# Designing a minibinder against RuvA

The target is RuvA from Helicobacter pylori, a subunit of the Holliday junction branch migration complex. Its site is a mostly helical surface of hydrophobic and charged residues, facing helices 1 and 3 of a 68-residue binder.

Target sequence: MIVGLIGVVEKISALEAHIEVQGVVYGVQVSMRTAALLQTGQKARLKILQVIKEDAHLLYGFLEESEKILFERLLKINGVGGRIALAILSSFSPNEFENIIATKEVKRLQQVPGIGKKLADKIMVDLIGFFIQDENRPARNEVFLALESLGFKSAEINPVLKTLKPHLSIEAAIKEALQQLRS

Starting binder: SPRRRRLLIWFLAILRRYADTGNDAGMTREVRALLRRYATPEEYRNHMEIVEGFQHHLRVRRRRAAAQ

This is the structural model for those sequences.
């Protein structure tokens, strides 16, 4: 099972990169956002999800683990295949997408090619629990995302997070952070 | 807990939707409707304290913008 590729980018198109590894060239499906960050002739380290179908072997490539995790979760939604999942990652960063789910911006999901109203509603309902139930996320990351969703910038948020009391509930942490941001 | 986090996500969405409208009363009204349906009494109090802090922040930001 291929879990990563480290090699030289031989060719880039909108949704595919060719990665050469010691004489072998792999075709890797990537988002347009990932393709834009790759450069022909440069070394790249891609995280890989290998999908094996009866008549196809597919490699999906990601620069960030958060993108791979989101892609894998999207594939579990009936009606969302690799093409639609890449279209979502081509349209939004993982953070932007999480905010779309959190704020129920169904119309923004519909802007993604291949996503109509019915599928957008289904994605919204399916994923609300994923972001809520992420037990592996640190409490500070949750407070960061909450404040970011309220319109604060990372430059404002990060210093406040360093001064928060330990062991606060997320609600208490947000309250304390807002008190500090008032100044 | 999954329920508590879901409540938080919906709560923050309401606050964000009203943040640039100047409609603090509308924000409060929608938050109270959400909290009455899904929150424990303790959660209700804690979320309303967040609303107060956020609305205070928005008022300060508006005053600073008007002074420039």
């Amino acid at each position: 099972m291929i879990v990563g590729l480290i090699g030289v980018v031989e060719k880039i198109s909108a949704l595919e990169a060719h990665i050469e590894v010691q004489g072998v060239v792999y075709g890797v499906q990537v988002s347009m956002r990932t393709a834009a960050l790759l450069q022909t002739g440069q070394k790249a380290r891609l995280k890989i999800l290998q999908v094996i179908k009866e008549d196809a072997h597919l490699l999906y490539g990601f620069l960030e683990e958060s993108e791979k995790i989101l892609f894998e979760r999207l594939l579990k939604i009936n009606g969302v295949g690799g093409r639609i999942a890449l279209a979502i990652l081509s349209s939004f960063s993982p953070n932007e997408f999480e905010n779309i789910i959190a704020t129920k911006e169904v119309k923004r999901l519909q802007q993604v090619p291949g996503i109509g109203k019915k599928l957008a509603d289904k994605i919204m309902v399916d994923l609300i629990g994923f972001f809520i139930q992420d037990e592996n996320r640190p409490a500070r990351n949750e407070v960061f995302l909450a404040l970011e969703s309220l319109g604060f910038k990372s430059a404002e948020i990060n210093p406040v997070l360093k001064t928060l009391k330990p062991h606060l509930s997320i609600e208490a942490a947000i309250k304390e952070a807002l008190q500090q941001l008032r100044s | 807990s999954p329920r508590r986090r879901r409540l938080l996500i919906w709560f923050l969405a309401i606050l964000r939707r009203y943040a640039d409208t100047g409609n603090d009363a509308g924000m409060t009204r929608e938050v109270r409707a959400l909290l009455r349906r899904y929150a424990t009494p303790e959660e209700y109090r804690n979320h309303m304290e967040i609303v107060e802090g956020f609305q205070h922040h928005l008022r300060v930001r508006r005053r600073r913008a008007a002074a420039q």

All structures and binding outcomes here are computed, not measured. Each round mutates the parent sequence, the best binder so far, and mutations carry forward only where stated.

## Round 1

Q: What is expected from lysine in place of Ile9?

A: Likely improved binding, and Lys9 is kept. Neither side chain at this helix 1 position steadily touches the target, so contacts do not explain the gain.

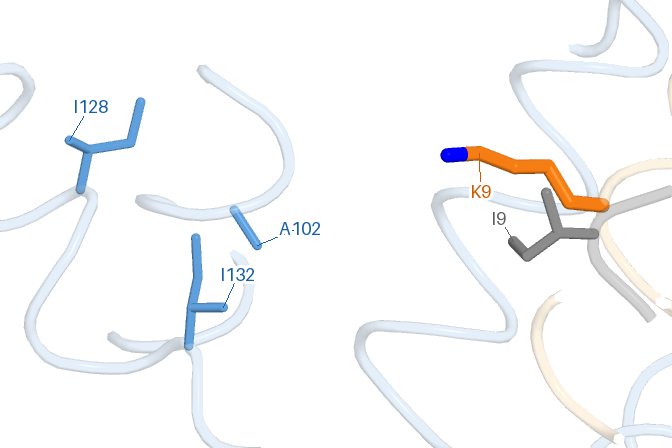
Lysine in place of Ile9, with target Ala102, Ile128 and Ile132; close-ups show old side chains gray, new ones orange and target residues blue. Throughout, dashed lines are the polar contacts of just the one model drawn; the discussion ignores those that don't recur across predictions.

## Round 2

Q: Should arginine in place of Ile50 weaken binding?

A: Yes, predicted binding is far worse. On helix 3, Ile50 rests against target Glu171, Ile174 and Lys175, whereas the variant cannot be placed reliably. A long, charged side chain probably fits this spot poorly.

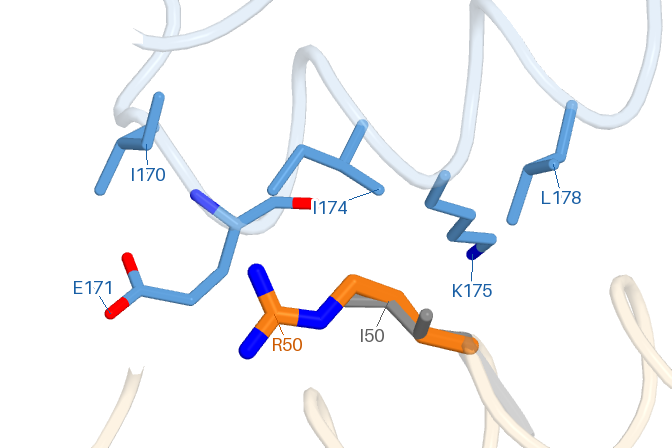
Arginine in place of Ile50, overlaid on the parent's pose, with target Ile170, Glu171, Ile174, Lys175 and Leu178.

## Round 3

Q: Is methionine in place of Leu12 an improvement or a regression?

A: A predicted regression. Both residues reach from helix 1 to target Ala146 and Leu150. Branched leucine may fit them more snugly than flexible methionine.

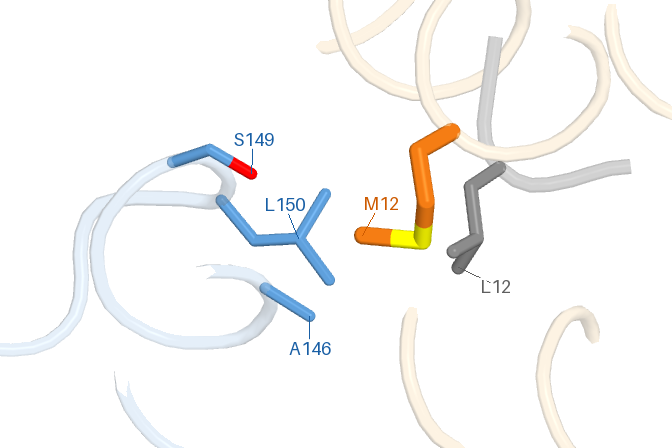
Methionine in place of Leu12, with target Ala146, Ser149 and Leu150.

## Round 4

Q: Is asparagine in place of His56 enhancing, neutral or detrimental?

A: Neutral, as modelled. Either residue on helix 3 lies against target Arg182, suggesting that the histidine ring is dispensable.

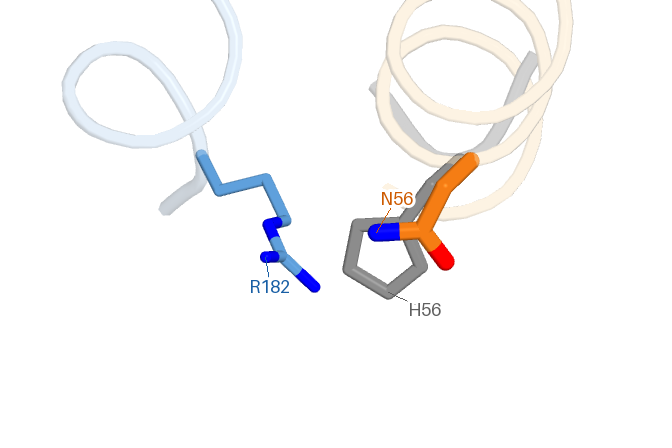
Asparagine in place of His56, with target Arg182.

## Round 5

Q: How should valine in place of His57 compare with the parent sequence?

A: Binding is expected to improve, and Val57 is kept. Histidine meets only target Phe152, while valine also reaches Leu181 and Arg182. Further along helix 3, binder Arg61 gains contact with target Phe152 and a salt bridge to Glu156. A compact hydrophobic residue may let this helix settle better.

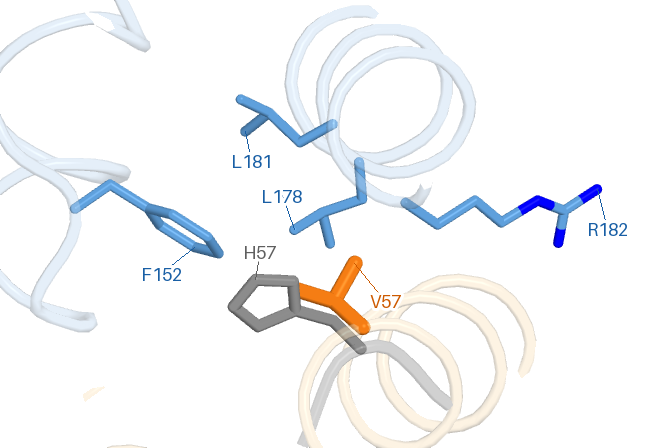
Valine in place of His57, with target Phe152, Leu178, Leu181 and Arg182.

## Round 6

Q: Should valine in place of Arg61 weaken binding?

A: Yes, the predicted loss is large. Arginine lies against target Phe152 and pairs with Glu156. Valine holds neither contact, presumably lacking both the reach and the charge.

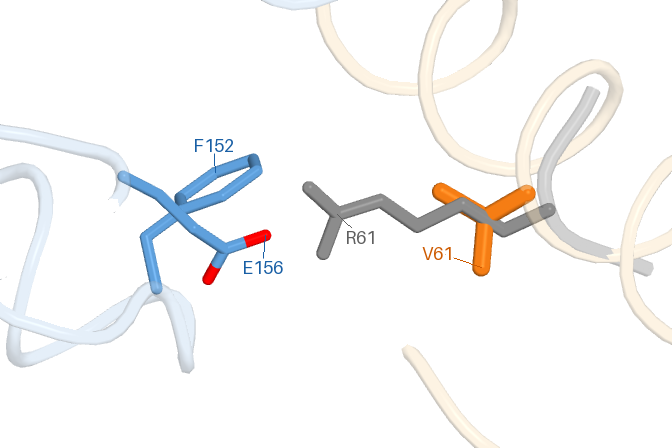
Valine in place of Arg61, with target Phe152 and Glu156.

## Round 7

Q: Together, do phenylalanine in place of Glu49 and tryptophan in place of Phe54 help or hurt?

A: They hurt predicted binding greatly. On helix 3, Phe49 still touches target Lys175 but loses the salt bridge. Trp54 retains target Leu150, Phe152 and Leu178, and binder Asn46 gains contact with target Glu171. The larger ring may crowd its hydrophobic patch, but neither mutation is tested alone.

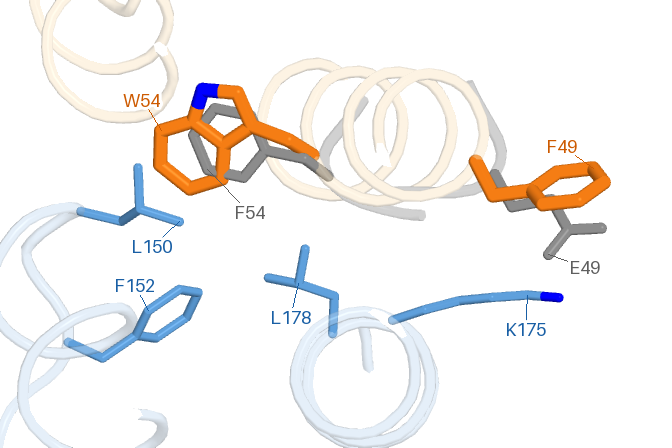
Phenylalanine in place of Glu49 and tryptophan in place of Phe54, with target Leu150, Phe152, Lys175 and Leu178.

## Round 8

Q: How would you classify alanine in place of Gly53?

A: Enhancing, by prediction, and Ala53 is kept. Glycine only grazes target Leu178, while alanine rests against it. The added methyl probably fills a gap and may also steady helix 3.

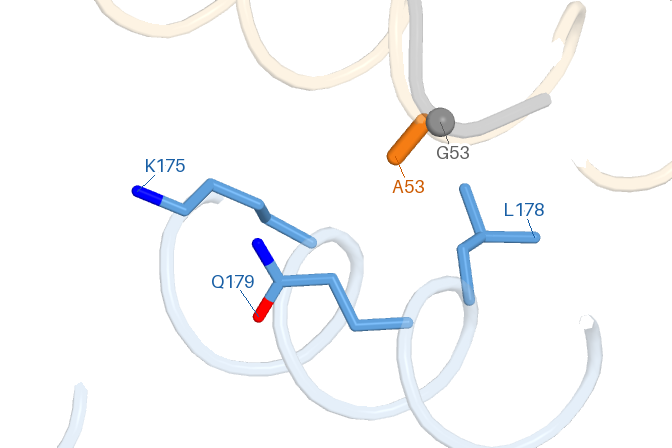
Alanine in place of Gly53, with target Lys175, Leu178 and Gln179.

## Round 9

Q: What is expected from aspartate in place of Glu49?

A: Likely comparable binding. The shorter acid preserves the packing and salt bridge with target Lys175. Binder Val57 loses target Leu181 at no evident cost.

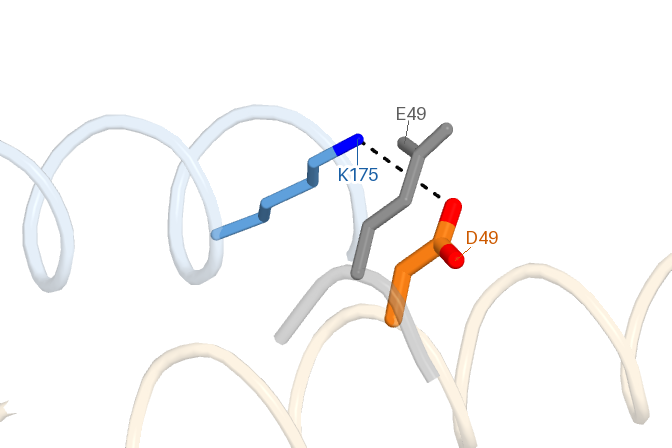
Aspartate in place of Glu49, with target Lys175.

## Round 10

Q: Should leucine in place of Arg16 weaken binding?

A: Yes, computed binding is far worse. Arg16, on helix 1, only brushes target Ser149 and Leu150. Leucine settles against Leu150, while binder Val57 loses target Leu181. These small shifts do not explain so large a drop.

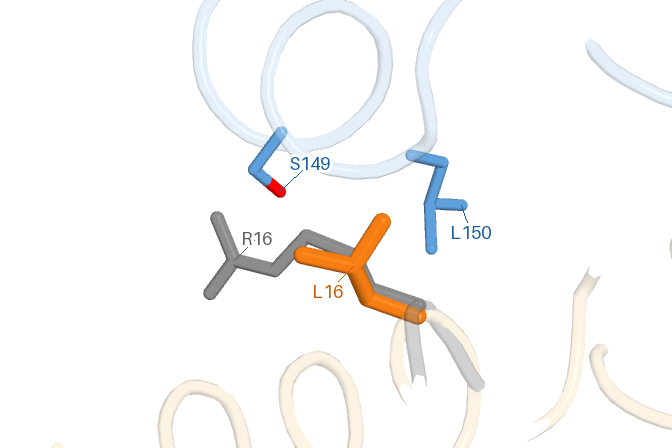
Leucine in place of Arg16, with target Ser149 and Leu150.

## Round 11

Q: Is valine in place of Arg16 an improvement or a regression?

A: A predicted regression, though milder than with leucine. Valine likewise contacts target Leu150, and binder Val57 again loses target Leu181. Both results suggest that arginine's charge or polarity matters more here than added hydrophobic contact.

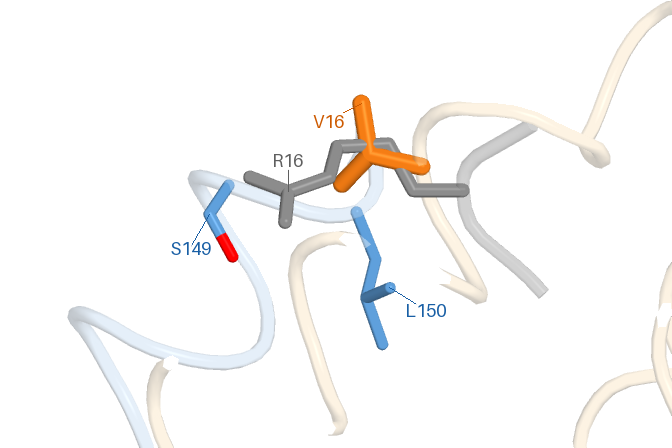
Valine in place of Arg16, with target Ser149 and Leu150.

## Round 12

Q: How would you classify valine in place of Arg4 combined with leucine in place of Val57?

A: Neutral in the prediction. On helix 1, Val4 gives up the salt bridge to target Glu171. Leu57 keeps valine's current target partners: Phe152, Leu178, Leu181 and Arg182. Binder Val60 gains target Arg182, and binder Arg61 hydrogen-bonds to the backbone of target Leu181. Gains and losses may cancel.

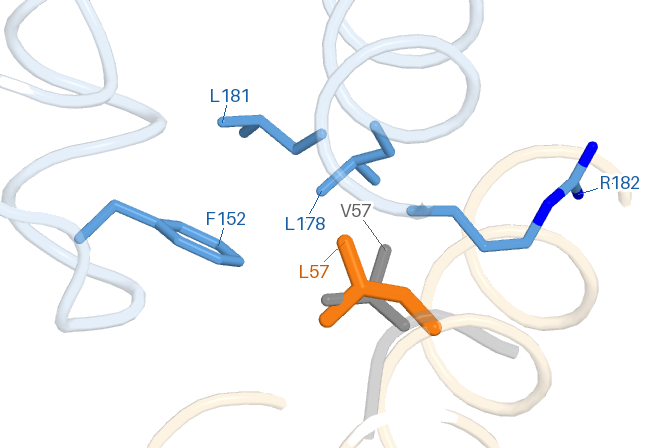
Leucine in place of Val57, with target Phe152, Leu178, Leu181 and Arg182.

## Round 13

Q: How should methionine in place of Ile50 compare with the parent sequence?

A: Binding is expected to be impaired. Methionine keeps target Glu171, Ile174 and Lys175, but binder Val57 loses target Leu178. Alongside round 2, this suggests that isoleucine's compact, branched shape matters.

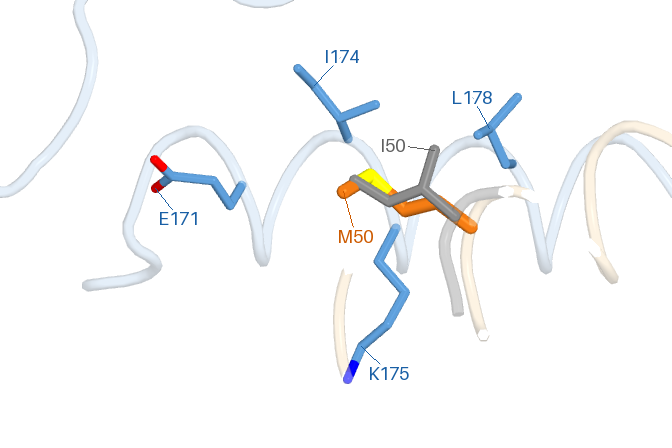
Methionine in place of Ile50, with target Glu171, Ile174, Lys175 and Leu178.

## Round 14

Q: Should arginine in place of Trp10, with glycine in place of His56, weaken binding?

A: No, predicted binding improves, and both are kept. Position 10, on helix 1, has no lasting target contact either way. Gly56 only skims target Arg182, which histidine both lay against and hydrogen-bonded. Binder Val60 now meets that arginine, while binder Arg64 loses a hydrogen bond to the backbone of target Ser183. The contacts offer no clear explanation, and neither mutation can be credited alone.

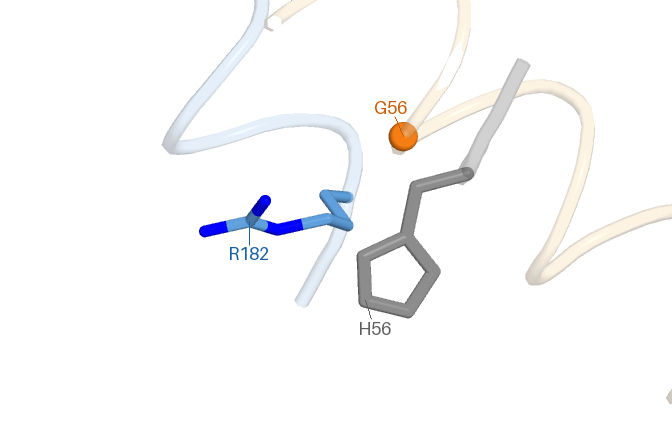
Glycine in place of His56, with target Arg182.

## Round 15

Q: Is glutamine in place of Glu49 an improvement or a regression?

A: Neither; it is modelled on par. Glutamine stays against target Lys175 without the salt bridge, so that charge pair appears to add little.

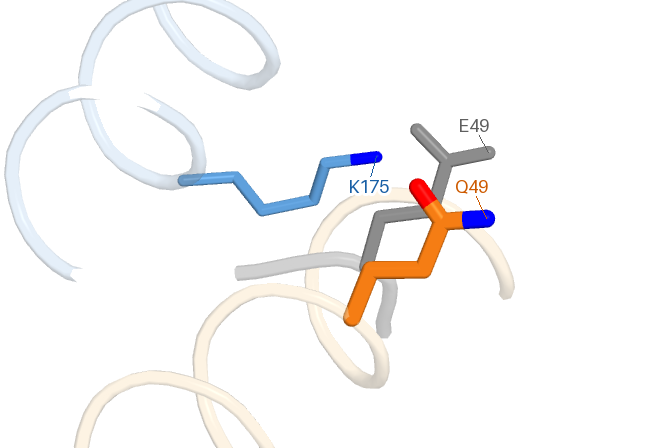
Glutamine in place of Glu49, with target Lys175.

## Round 16

Q: Is leucine in place of Val51 enhancing, neutral or detrimental?

A: Neutral, as computed. Neither residue at this helix 3 position steadily engages the target, and binder His47 loses target Glu171 without apparent penalty.

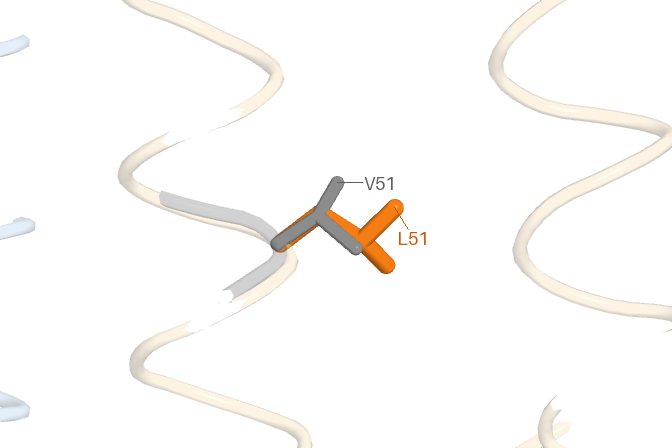
Leucine in place of Val51, with no target residue near enough to draw.

## Round 17

Q: What is expected from lysine in place of Leu15?

A: Severely impaired binding is predicted. Leu15, on helix 1, sits against target Leu150, and the variant has no dependable bound arrangement. Burying a charge against that hydrophobic side chain is probably costly.

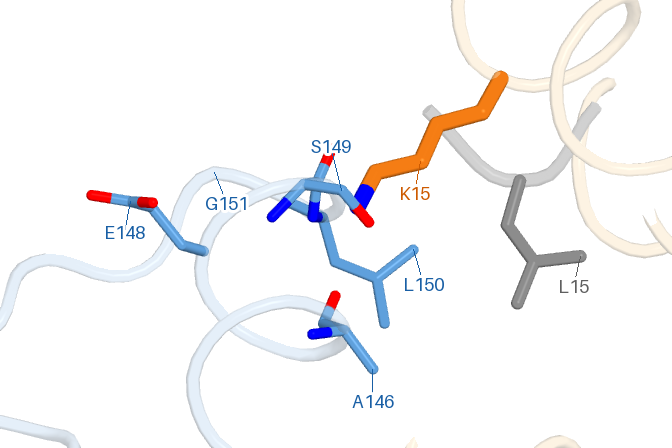
Lysine in place of Leu15, overlaid on the parent's pose, with target Ala146, Glu148, Ser149, Leu150 and Gly151.

## Round 18

Q: Should glycine in place of Glu49 weaken binding?

A: No, predicted binding is about the same. Glycine loses the salt bridge and nearly all contact with target Lys175, again suggesting that this side chain contributes little.

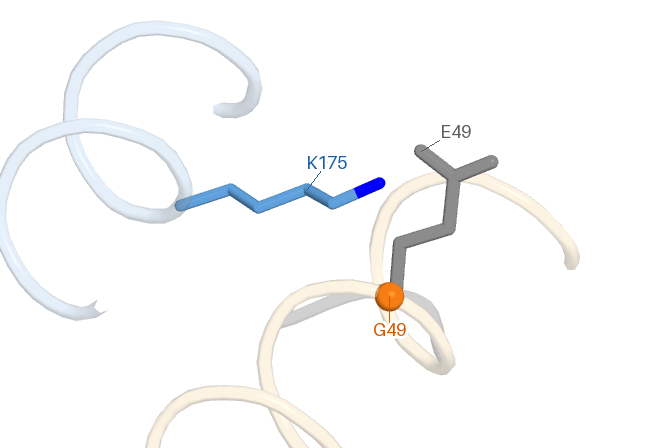
Glycine in place of Glu49, with target Lys175.

## What this target wants

The best design comes from round 14 and is predicted to bind far better than the start. It carries Lys9, Arg10, Ala53, Gly56 and Val57.

Final binder: SPRRRRLLKRFLAILRRYADTGNDAGMTREVRALLRRYATPEEYRNHMEIVEAFQGVLRVRRRRAAAQ

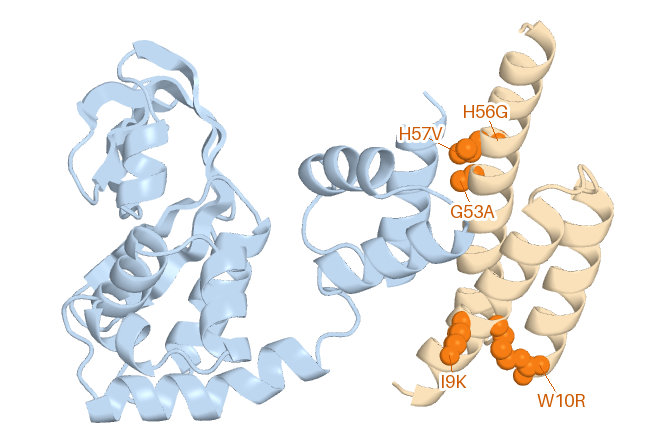
The final complex, with the target pale blue, the binder pale orange and side chains that differ from the start as orange spheres.

The predictions favor a closely fitted hydrophobic core. On helix 1, leucines at 12 and 15 cover target Leu150. On helix 3, branched Ile50 meets target Ile174, small Ala53 meets target Leu178, and aromatic Phe54 and aliphatic Val57 share target Phe152. Around this core they favor arginine at 16 and at 61, the latter pairing with target Glu156.

Binder positions 49, 51 and 56 tolerate some variation. The predictions argue against positive charge at 15 or 50, methionine at 12 or 50, aliphatic replacements for Arg16 or Arg61, and Phe49 combined with Trp54.